Mutating a nanobody against RecR

The starting design is a nanobody that sits across two helices of the bacterial recombination protein RecR and the loops that follow them. All structures and binding effects described here are computed, not measured.

The target sequence: MCSSLERDRNKICIVEQPQDILALEHTRIYKGLYHVLHGAISPTEGVGTNDIRIRELLERLRNNQVDEVILATNTNLEGEQTALYLNQLVSPLGIKLTRLARGLPFGTELEYADDVTLTRAIEGRQEF

The starting nanobody: QVQLVESGGGVVQPGRSLRLSCAASGFGFGKEIMGWYRQAPGKQRELVASIRGRKGNTNYADSVKGRFTISRDNSKNTMYLQMNSLKPEDTAVYYCAKVEFSEEELISFYWGQGTQVTVSS

In silico complex, binder last:
């Protein structure tokens, strides 16, 4: 951030909490904008779509040129449900919807990874 | 009451162009979310292009980028889809739609009747 202030205003990364921004900014790889939901959909905790900042996101998408929305919700049940709901809202607008890649953590040995982890890593493979 | 009437479909050869129109009544375009969607036989209805907000922000499906252009004329309450370099895979029924978010942030659509576009030699 200190060496450049140019932001790609056509990309919005959706995070659950403000502190998630710090994690992503620390990498210095992401140069787009952020939208903070201040929560995640949780049926067990009674958190619905009206309890998080979804309405504000929709107005932002209505009023701005946005080419990509990046889902950076946590990799848990609530984050997954939130991501599925957001997909239903964003897809009809023709905005590219992407998700942080799920893959093998650095240093992972293949023979010790569980099946779900390997499946998601294979499904998320990228062209070299 | 919202009404959407599509026109401009037809049969054309590959590489040719068509311009679709969507005449709207019962609401003004200025800040609404509008789009063109298409449905080929045996397939799900898919987005082609959207236009939204006062600035007319647009997005396109990857399959049509660079070939199709969505536009609107707020004074005529009409939305257009200019389709250039048509391919056989563009064959579908094309629908004009208004996208509405409810008080509970549910998505709903107001659909036109559709207009057939057939691209074949």
């Amino acid at each position: 951030m200190c060496s450049s202030l140019e932001r790609d205003r056509n990309k919005i990364c959706i995070v659950e909490q403000p502190q998630d921004i710090l994690a992503l900014e620390h990498t210095r790889i992401y140069k787009g904008l952020y939208h903070v939901l201040h929560g995640a959909i949780s049926p067990t905790e009674g958190v619905g779509t009206n309890d998080i900042r979804i309405r504000e996101l929709l107005e932002r998408l209505r009023n701005n040129q946005v080419d990509e929305v990046i889902l950076a919700t946590n990799t848990n049940l609530e984050g997954e449900q939130t991501a599925l709901y957001l997909n239903q809202l964003v897809s009809p607008l023709g905005i590219k919807l992407t998700r942080l890649a799920r893959g093998l953590p650095f240093g992972t040995e293949l023979e010790y990874a569980d099946d779900v982890t390997l499946t998601r890593a294979i499904e998320g493979r990228q062209e070299f | 009451q919202v009404q959407l009437v599509e026109s401009g479909g037809g049969v054309v050869q590959p590489g040719r162009s068509l311009r679709l129109s969507c005449a709207a009544s019962g609401f003004g375009f200025g800040k609404e979310i509008m789009g063109w969607y298409r449905q080929a036989p045996g397939k799900q209805r898919e987005l082609v292009a959207s236009i939204r907000g006062r600035k007319g922000n647009t997005n396109y499906a990857d399959s049509v980028k660079g070939r199709f252009t969505i536009s609107r004329d707020n004074s005529k309450n009409t939305m257009y889809l200019q389709m250039n370099s048509l391919k056989p895979e563009d064959t579908a029924v094309y629908y004009c739609a208004k996208v509405e978010f409810s008080e509970e942030e549910l998505i709903s659509f107001y659909w036109g009747q559709g207009t057939q576009v057939t691209v074949s030699s």

Numbering is sequential along each chain, not by an antibody scheme. The nanobody's CDR1 loop meets target R62, while CDR2 hydrogen-bonds to the target backbone at L61, N64, Q65, V66 and L93. CDR3 covers target L58, L89 and P92 and forms a salt bridge with R55. Framework residues Y37 and L47 reach target P92 and G94. Each variant mutates the running best, initially this nanobody, and only improvements are carried forward.

The first variant combines R52->M in CDR2 with F101->I in CDR3, and computed binding goes down sharply. R52 had hydrogen-bonded to the backbone of target L61 and N64, while F101 lay against target L58 and L89. The variant has no reliable placement. Methionine cannot make arginine's side-chain bonds, though either mutation could be responsible.

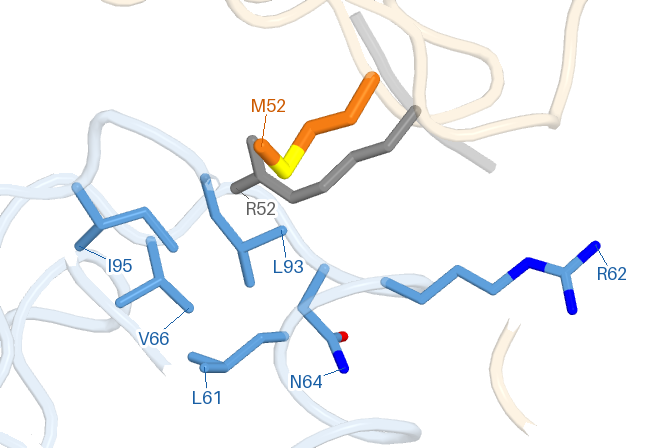
R52->M near target L61, R62 and N64, with the old side chain gray, the new one orange and target residues blue. Throughout, dashed lines are the polar contacts of just the one model drawn; the text goes by what most predictions agree on, which may be fewer bonds.

E104->R in CDR3 is predicted to be harmless, with no clear gain. Neither side chain keeps a lasting hold on the target, which may be why reversing the charge matters so little.

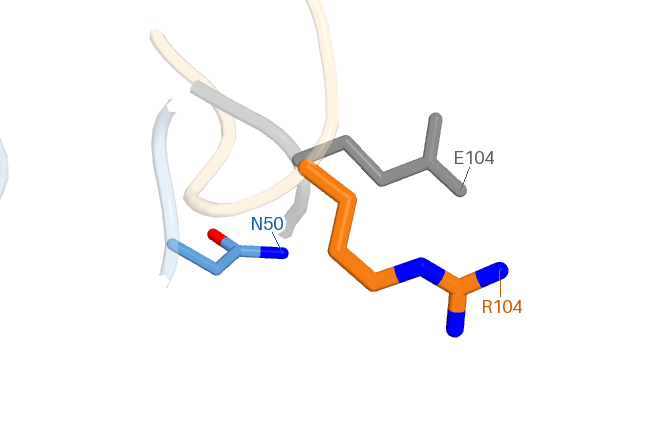
E104->R beside target N50.

With S50->R and N57->F in CDR2, the nanobody is much less likely to bind, by the model. S50 had bonded to the backbone of target L93, and N57 to that of target N64 and Q65. No convincing pose emerges, perhaps because bulky replacements fit poorly so close to the target's main chain.

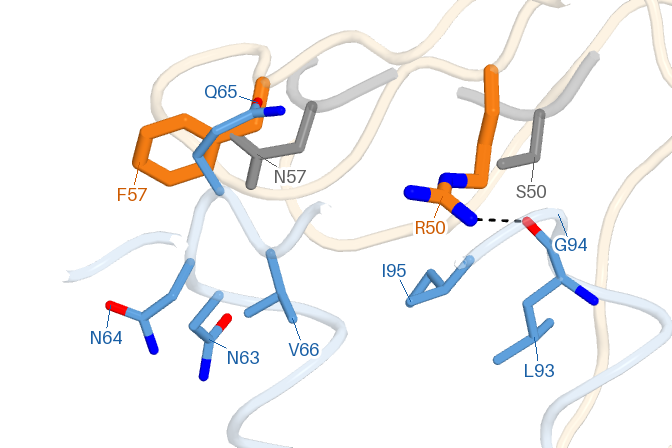
S50->R and N57->F with target N64, Q65 and L93.

Pairing I33->P in CDR1 with T58->V in CDR2 is predicted to impair binding. Proline still touches target L93 but loses isoleucine's contact with target R62, while binder F101 gains contact with L93. Valine preserves the backbone bond to target Q65, so suspicion falls on the proline, without proof.

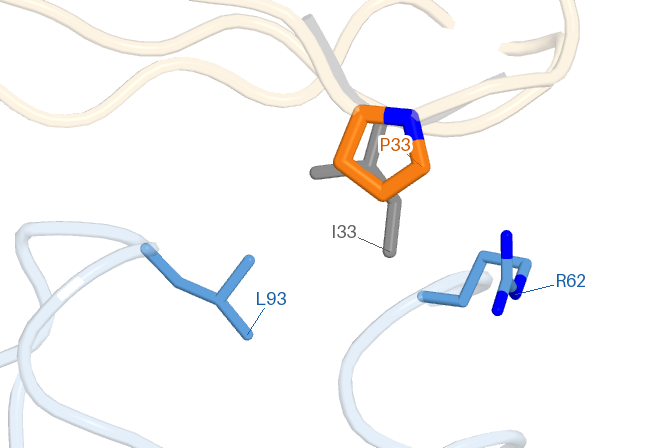
I33->P beside target R62 and L93.

G53->Q in CDR2 is predicted to be very harmful. Glycine only grazes target R62, yet with glutamine the nanobody cannot be placed reliably. The loop may need glycine's small size or its unusual backbone angles.

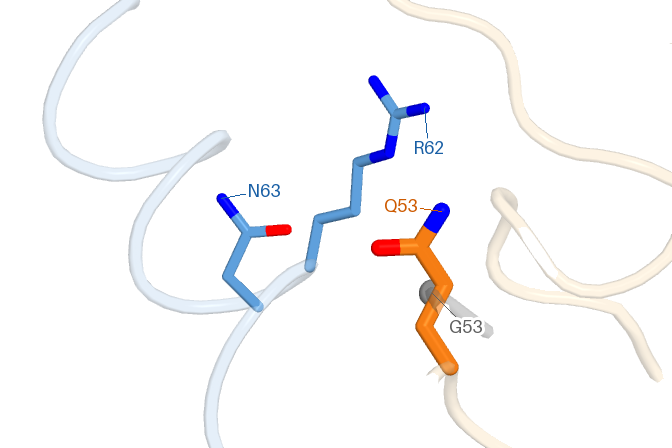
G53->Q near target R62 and N63.

Computed binding falls steeply with S50->K and F101->E, and the pose becomes uncertain. Serine had rested on target L93, and phenylalanine on target L58 and L89. Both mutations bring charge to leucines, which probably cannot compensate for stripping away its water.

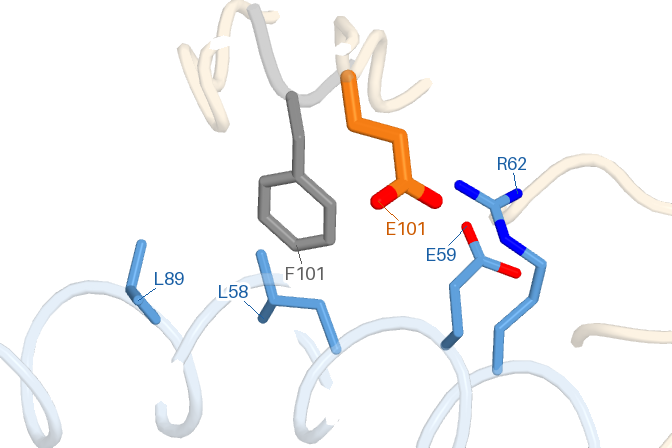
F101->E, laid onto the earlier design's pose, near target L58, E59, R62 and L89.

Together, F101->I and L106->H in CDR3 are predicted to improve binding, and this variant becomes the running best. Isoleucine only brushes target L58, R62 and L89, and histidine gives up leucine's faint touch on target Y85. Elsewhere, binder V99 gains contact with target P92 and binder E105 engages target Y85 more fully, though Y37 loses its bond to P92. The benefit may come from the loop resettling, and neither mutation can claim it alone.

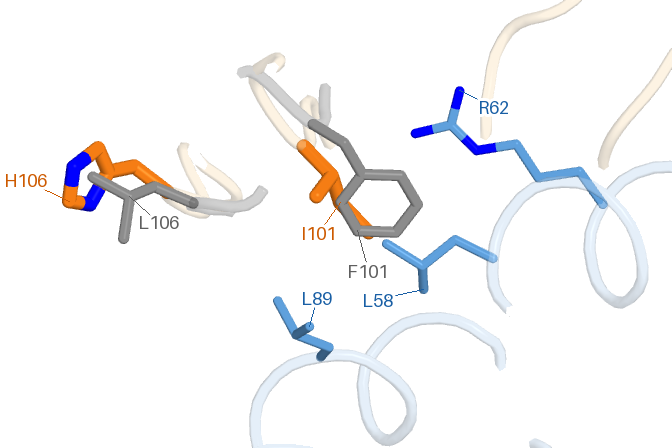
F101->I and L106->H with target L58, R62 and L89.

S50->A with N57->R is predicted to impair binding severely. Alanine lacks the hydroxyl that bonded to target L93, and arginine replaces a compact amide bonded to the backbone of target R62 and N64. Either loss could matter, but there is no trustworthy pose to inspect.

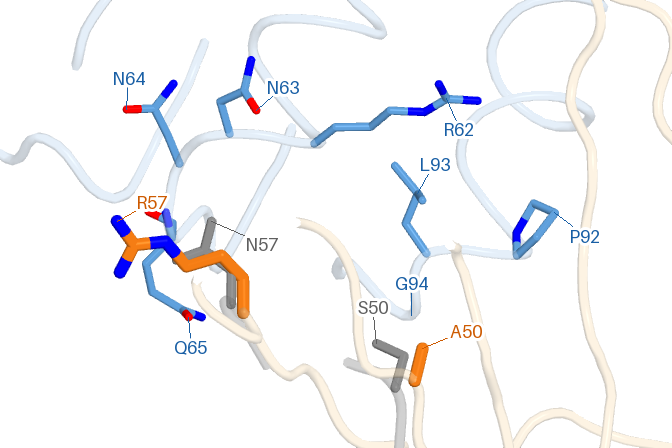
S50->A and N57->R near target R62, N64 and L93.

N57->Y plus E105->G makes binding less likely, by the model. Tyrosine lies along target N63, N64 and Q65 without asparagine's hydrogen bonds. Glycine has a backbone bond to target Y85, but loses glutamate's bond to target T49 and its packing against Y85 and L89. New contacts elsewhere apparently fail to compensate.

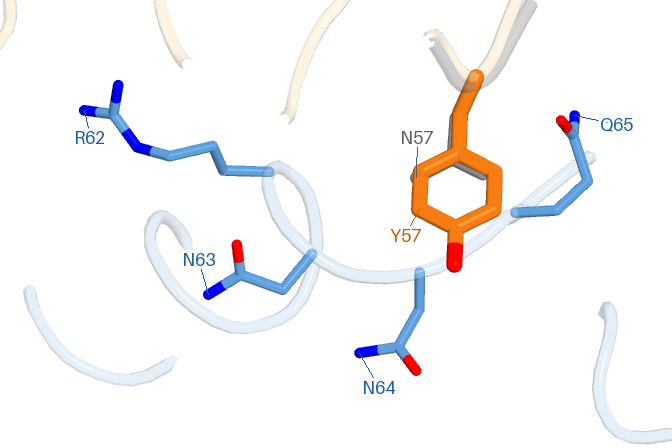
N57->Y alongside target R62 through Q65.

With E105->N alone, computed binding goes down. Asparagine reaches target N50 and I54 and bonds to Y85 through its backbone, but gives up the T49 bond and the packing on Y85 and L89. A short polar side chain may cover this largely nonpolar patch poorly.

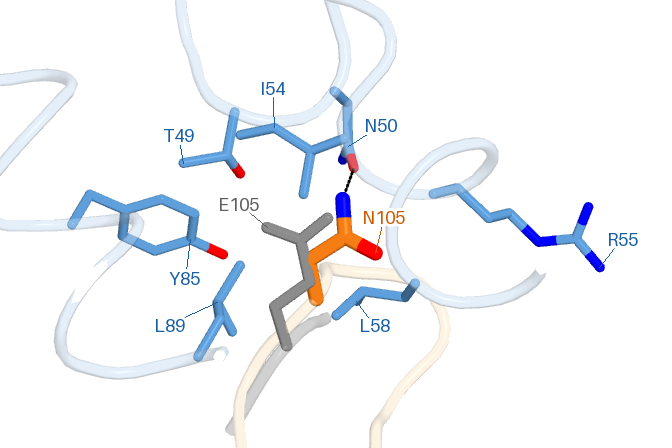
E105->N among target T49, N50, I54 and Y85.

At the same position, E105->P is predicted to be helpful, and it joins the running best. Proline trades glutamate's side-chain contacts for a seat against target I54, R55 and L58, with a backbone bond to Y85. Binder Y37 also regains its bond to target P92. The nonpolar ring plausibly suits this surface while stiffening CDR3.

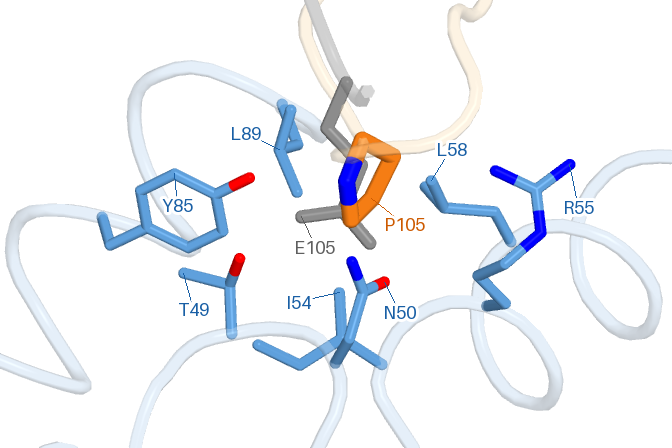
E105->P among target I54, R55, L58 and Y85.

In CDR1, K31->Q and E32->Y are predicted to be harmful. Position 31 loses its backbone bond to target R62, position 32 loses its glancing contact there, and binder I33 also comes away. The shared cause may be a looser hold on that arginine.

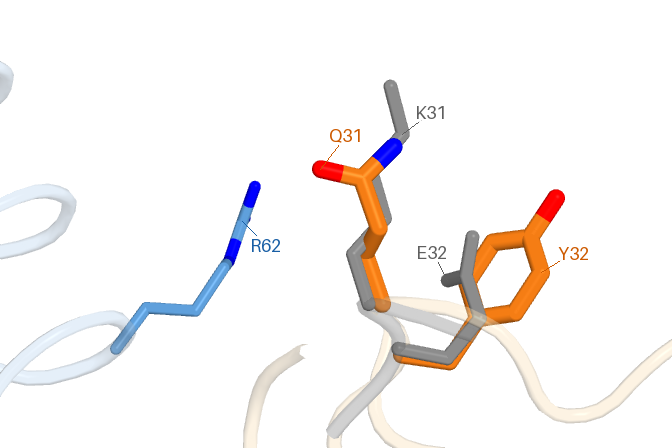
K31->Q and E32->Y beside target R62.

A variant carrying G53->Q and N57->T is far less likely to bind, by the model, and has no dependable pose. N57 had bonded to the backbone of target R62, N64 and Q65, which threonine may be too short to match. G53->Q was already damaging alone, so threonine's share is unclear.

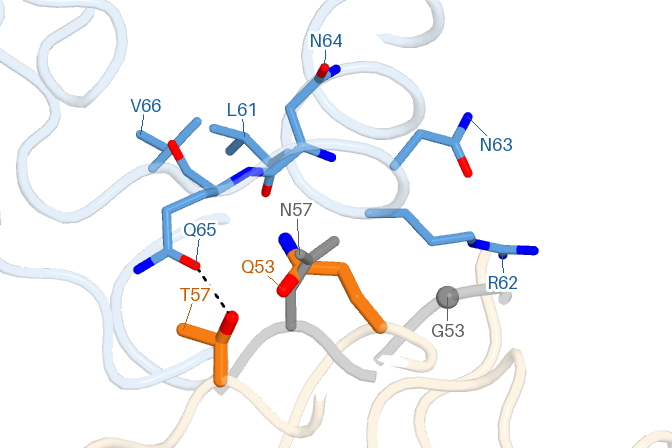
G53->Q and N57->T near target R62, N64 and Q65.

E103->P with P105->G in CDR3 sends computed binding far down. Position 103 now leans on target R55 instead of making a backbone bond to it, and glycine loses the ring's contacts with target I54, R55 and L58. Binder K31, Y37 and L47 lose contacts too, suggesting that the disturbance spreads across the interface.

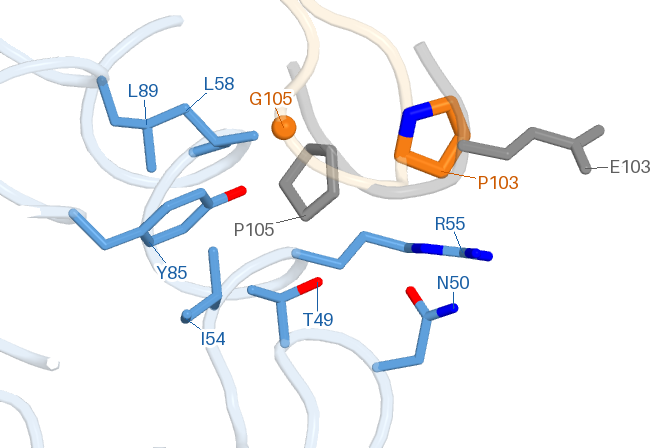
E103->P and P105->G with target I54, R55 and L58.

Computed binding goes up with I107->L in CDR3, which is carried forward. Both isomers sit against target L89 and P92, so their own contacts do not explain the gain. A subtle shift in seating might: binder L47 gains target L93 and binder E104 bonds to target Y85, while binder I33, R52 and F109 shed some packing.

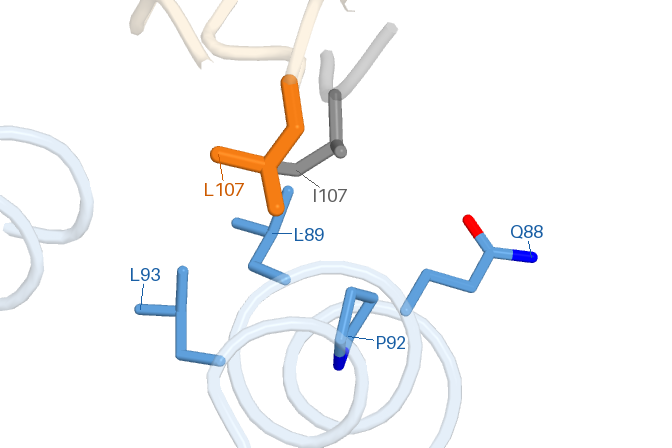
I107->L beside target L89 and P92.

The combination of G53->N and I101->Y is predicted to be strongly harmful. Asparagine bonds to the backbone of target R62, which glycine only skimmed, and tyrosine keeps target L58 while adding packing and a hydrogen bond at L89. However, binder N57 loses its bonds to target R62 and Q65. The added contacts may displace a better arrangement.

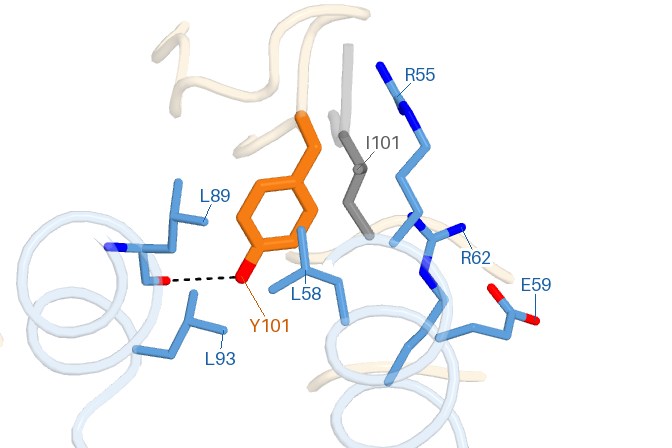
I101->Y among target L58, R62 and L89.

K55->Y in CDR2 and S102->G in CDR3 leave computed binding about level, so neither is kept. Position 55 stays at the fringe near target N63, and position 102 bonds to target R55 through its backbone, which glycine can also do.

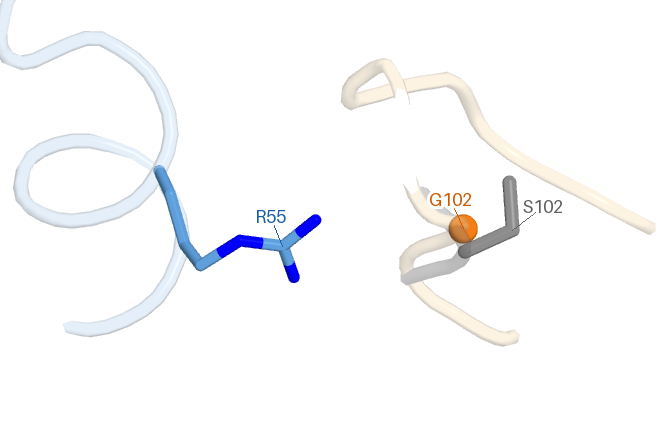
S102->G beside target R55.

Combining S102->D with E104->R is predicted to improve binding, giving a new running best. Aspartate keeps the backbone bond to target R55. The backbone at 104 keeps target T49 and switches from Y85 to N50, while binder H106 now rests on target Y85 and L89 and bonds to Q88. Aspartate's charge may suit R55, and E104->R was neutral earlier, but the loop has since changed, so the credit belongs to the pair.

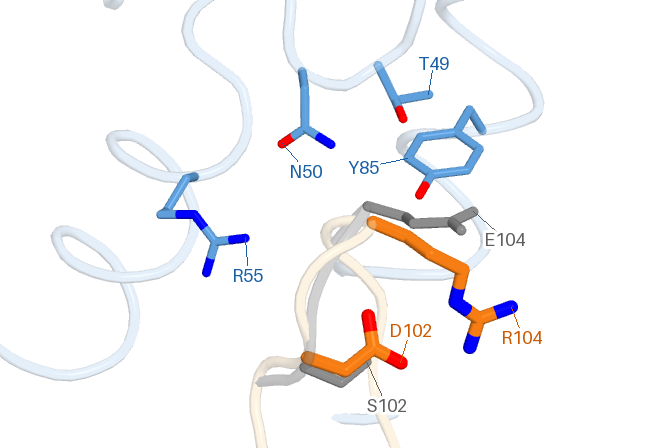
S102->D and E104->R with target T49, N50, R55 and Y85.

This variant is the overall best, carrying F101->I, S102->D, E104->R, E105->P, L106->H and I107->L, all in CDR3. Its interface is modelled with confidence, and its predicted binding is far better than the starting design's.

The final sequence: QVQLVESGGGVVQPGRSLRLSCAASGFGFGKEIMGWYRQAPGKQRELVASIRGRKGNTNYADSVKGRFTISRDNSKNTMYLQMNSLKPEDTAVYYCAKVEIDERPHLSFYWGQGTQVTVSS

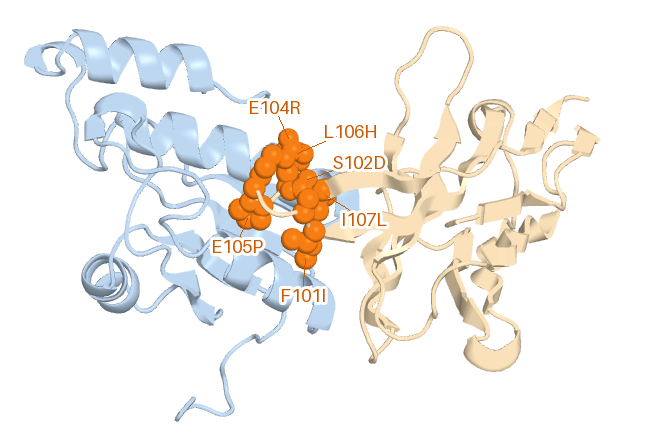
The whole final complex, with the target pale blue, the nanobody pale orange and the side chains that differ from the start as orange spheres.

Against RecR, the predictions favor a binder that hydrogen-bonds to the exposed target backbone from L61 to V66 and at L93. That means keeping the nanobody's small S50, its arginine at 52, its glycine at 53 and its asparagines at 57 and 59, with CDR1 close to target R62. Every variant that alters binder position 50, 52, 53 or 57 fares worse, although only 53 is tested alone.

On the helices, the predictions favor aliphatic side chains in CDR3: isoleucine at 101 against target L58, proline at 105 against target I54, R55 and L58, and leucine at 107 against target L89, P92 and L93. Binder H106 adds contact around target Y85, while binder positions 102 to 104 work through their backbone and can carry charge. The things to avoid appear to be bulk at binder positions 50, 53 and 57, charge against the target's leucines, and glycine or asparagine at 105.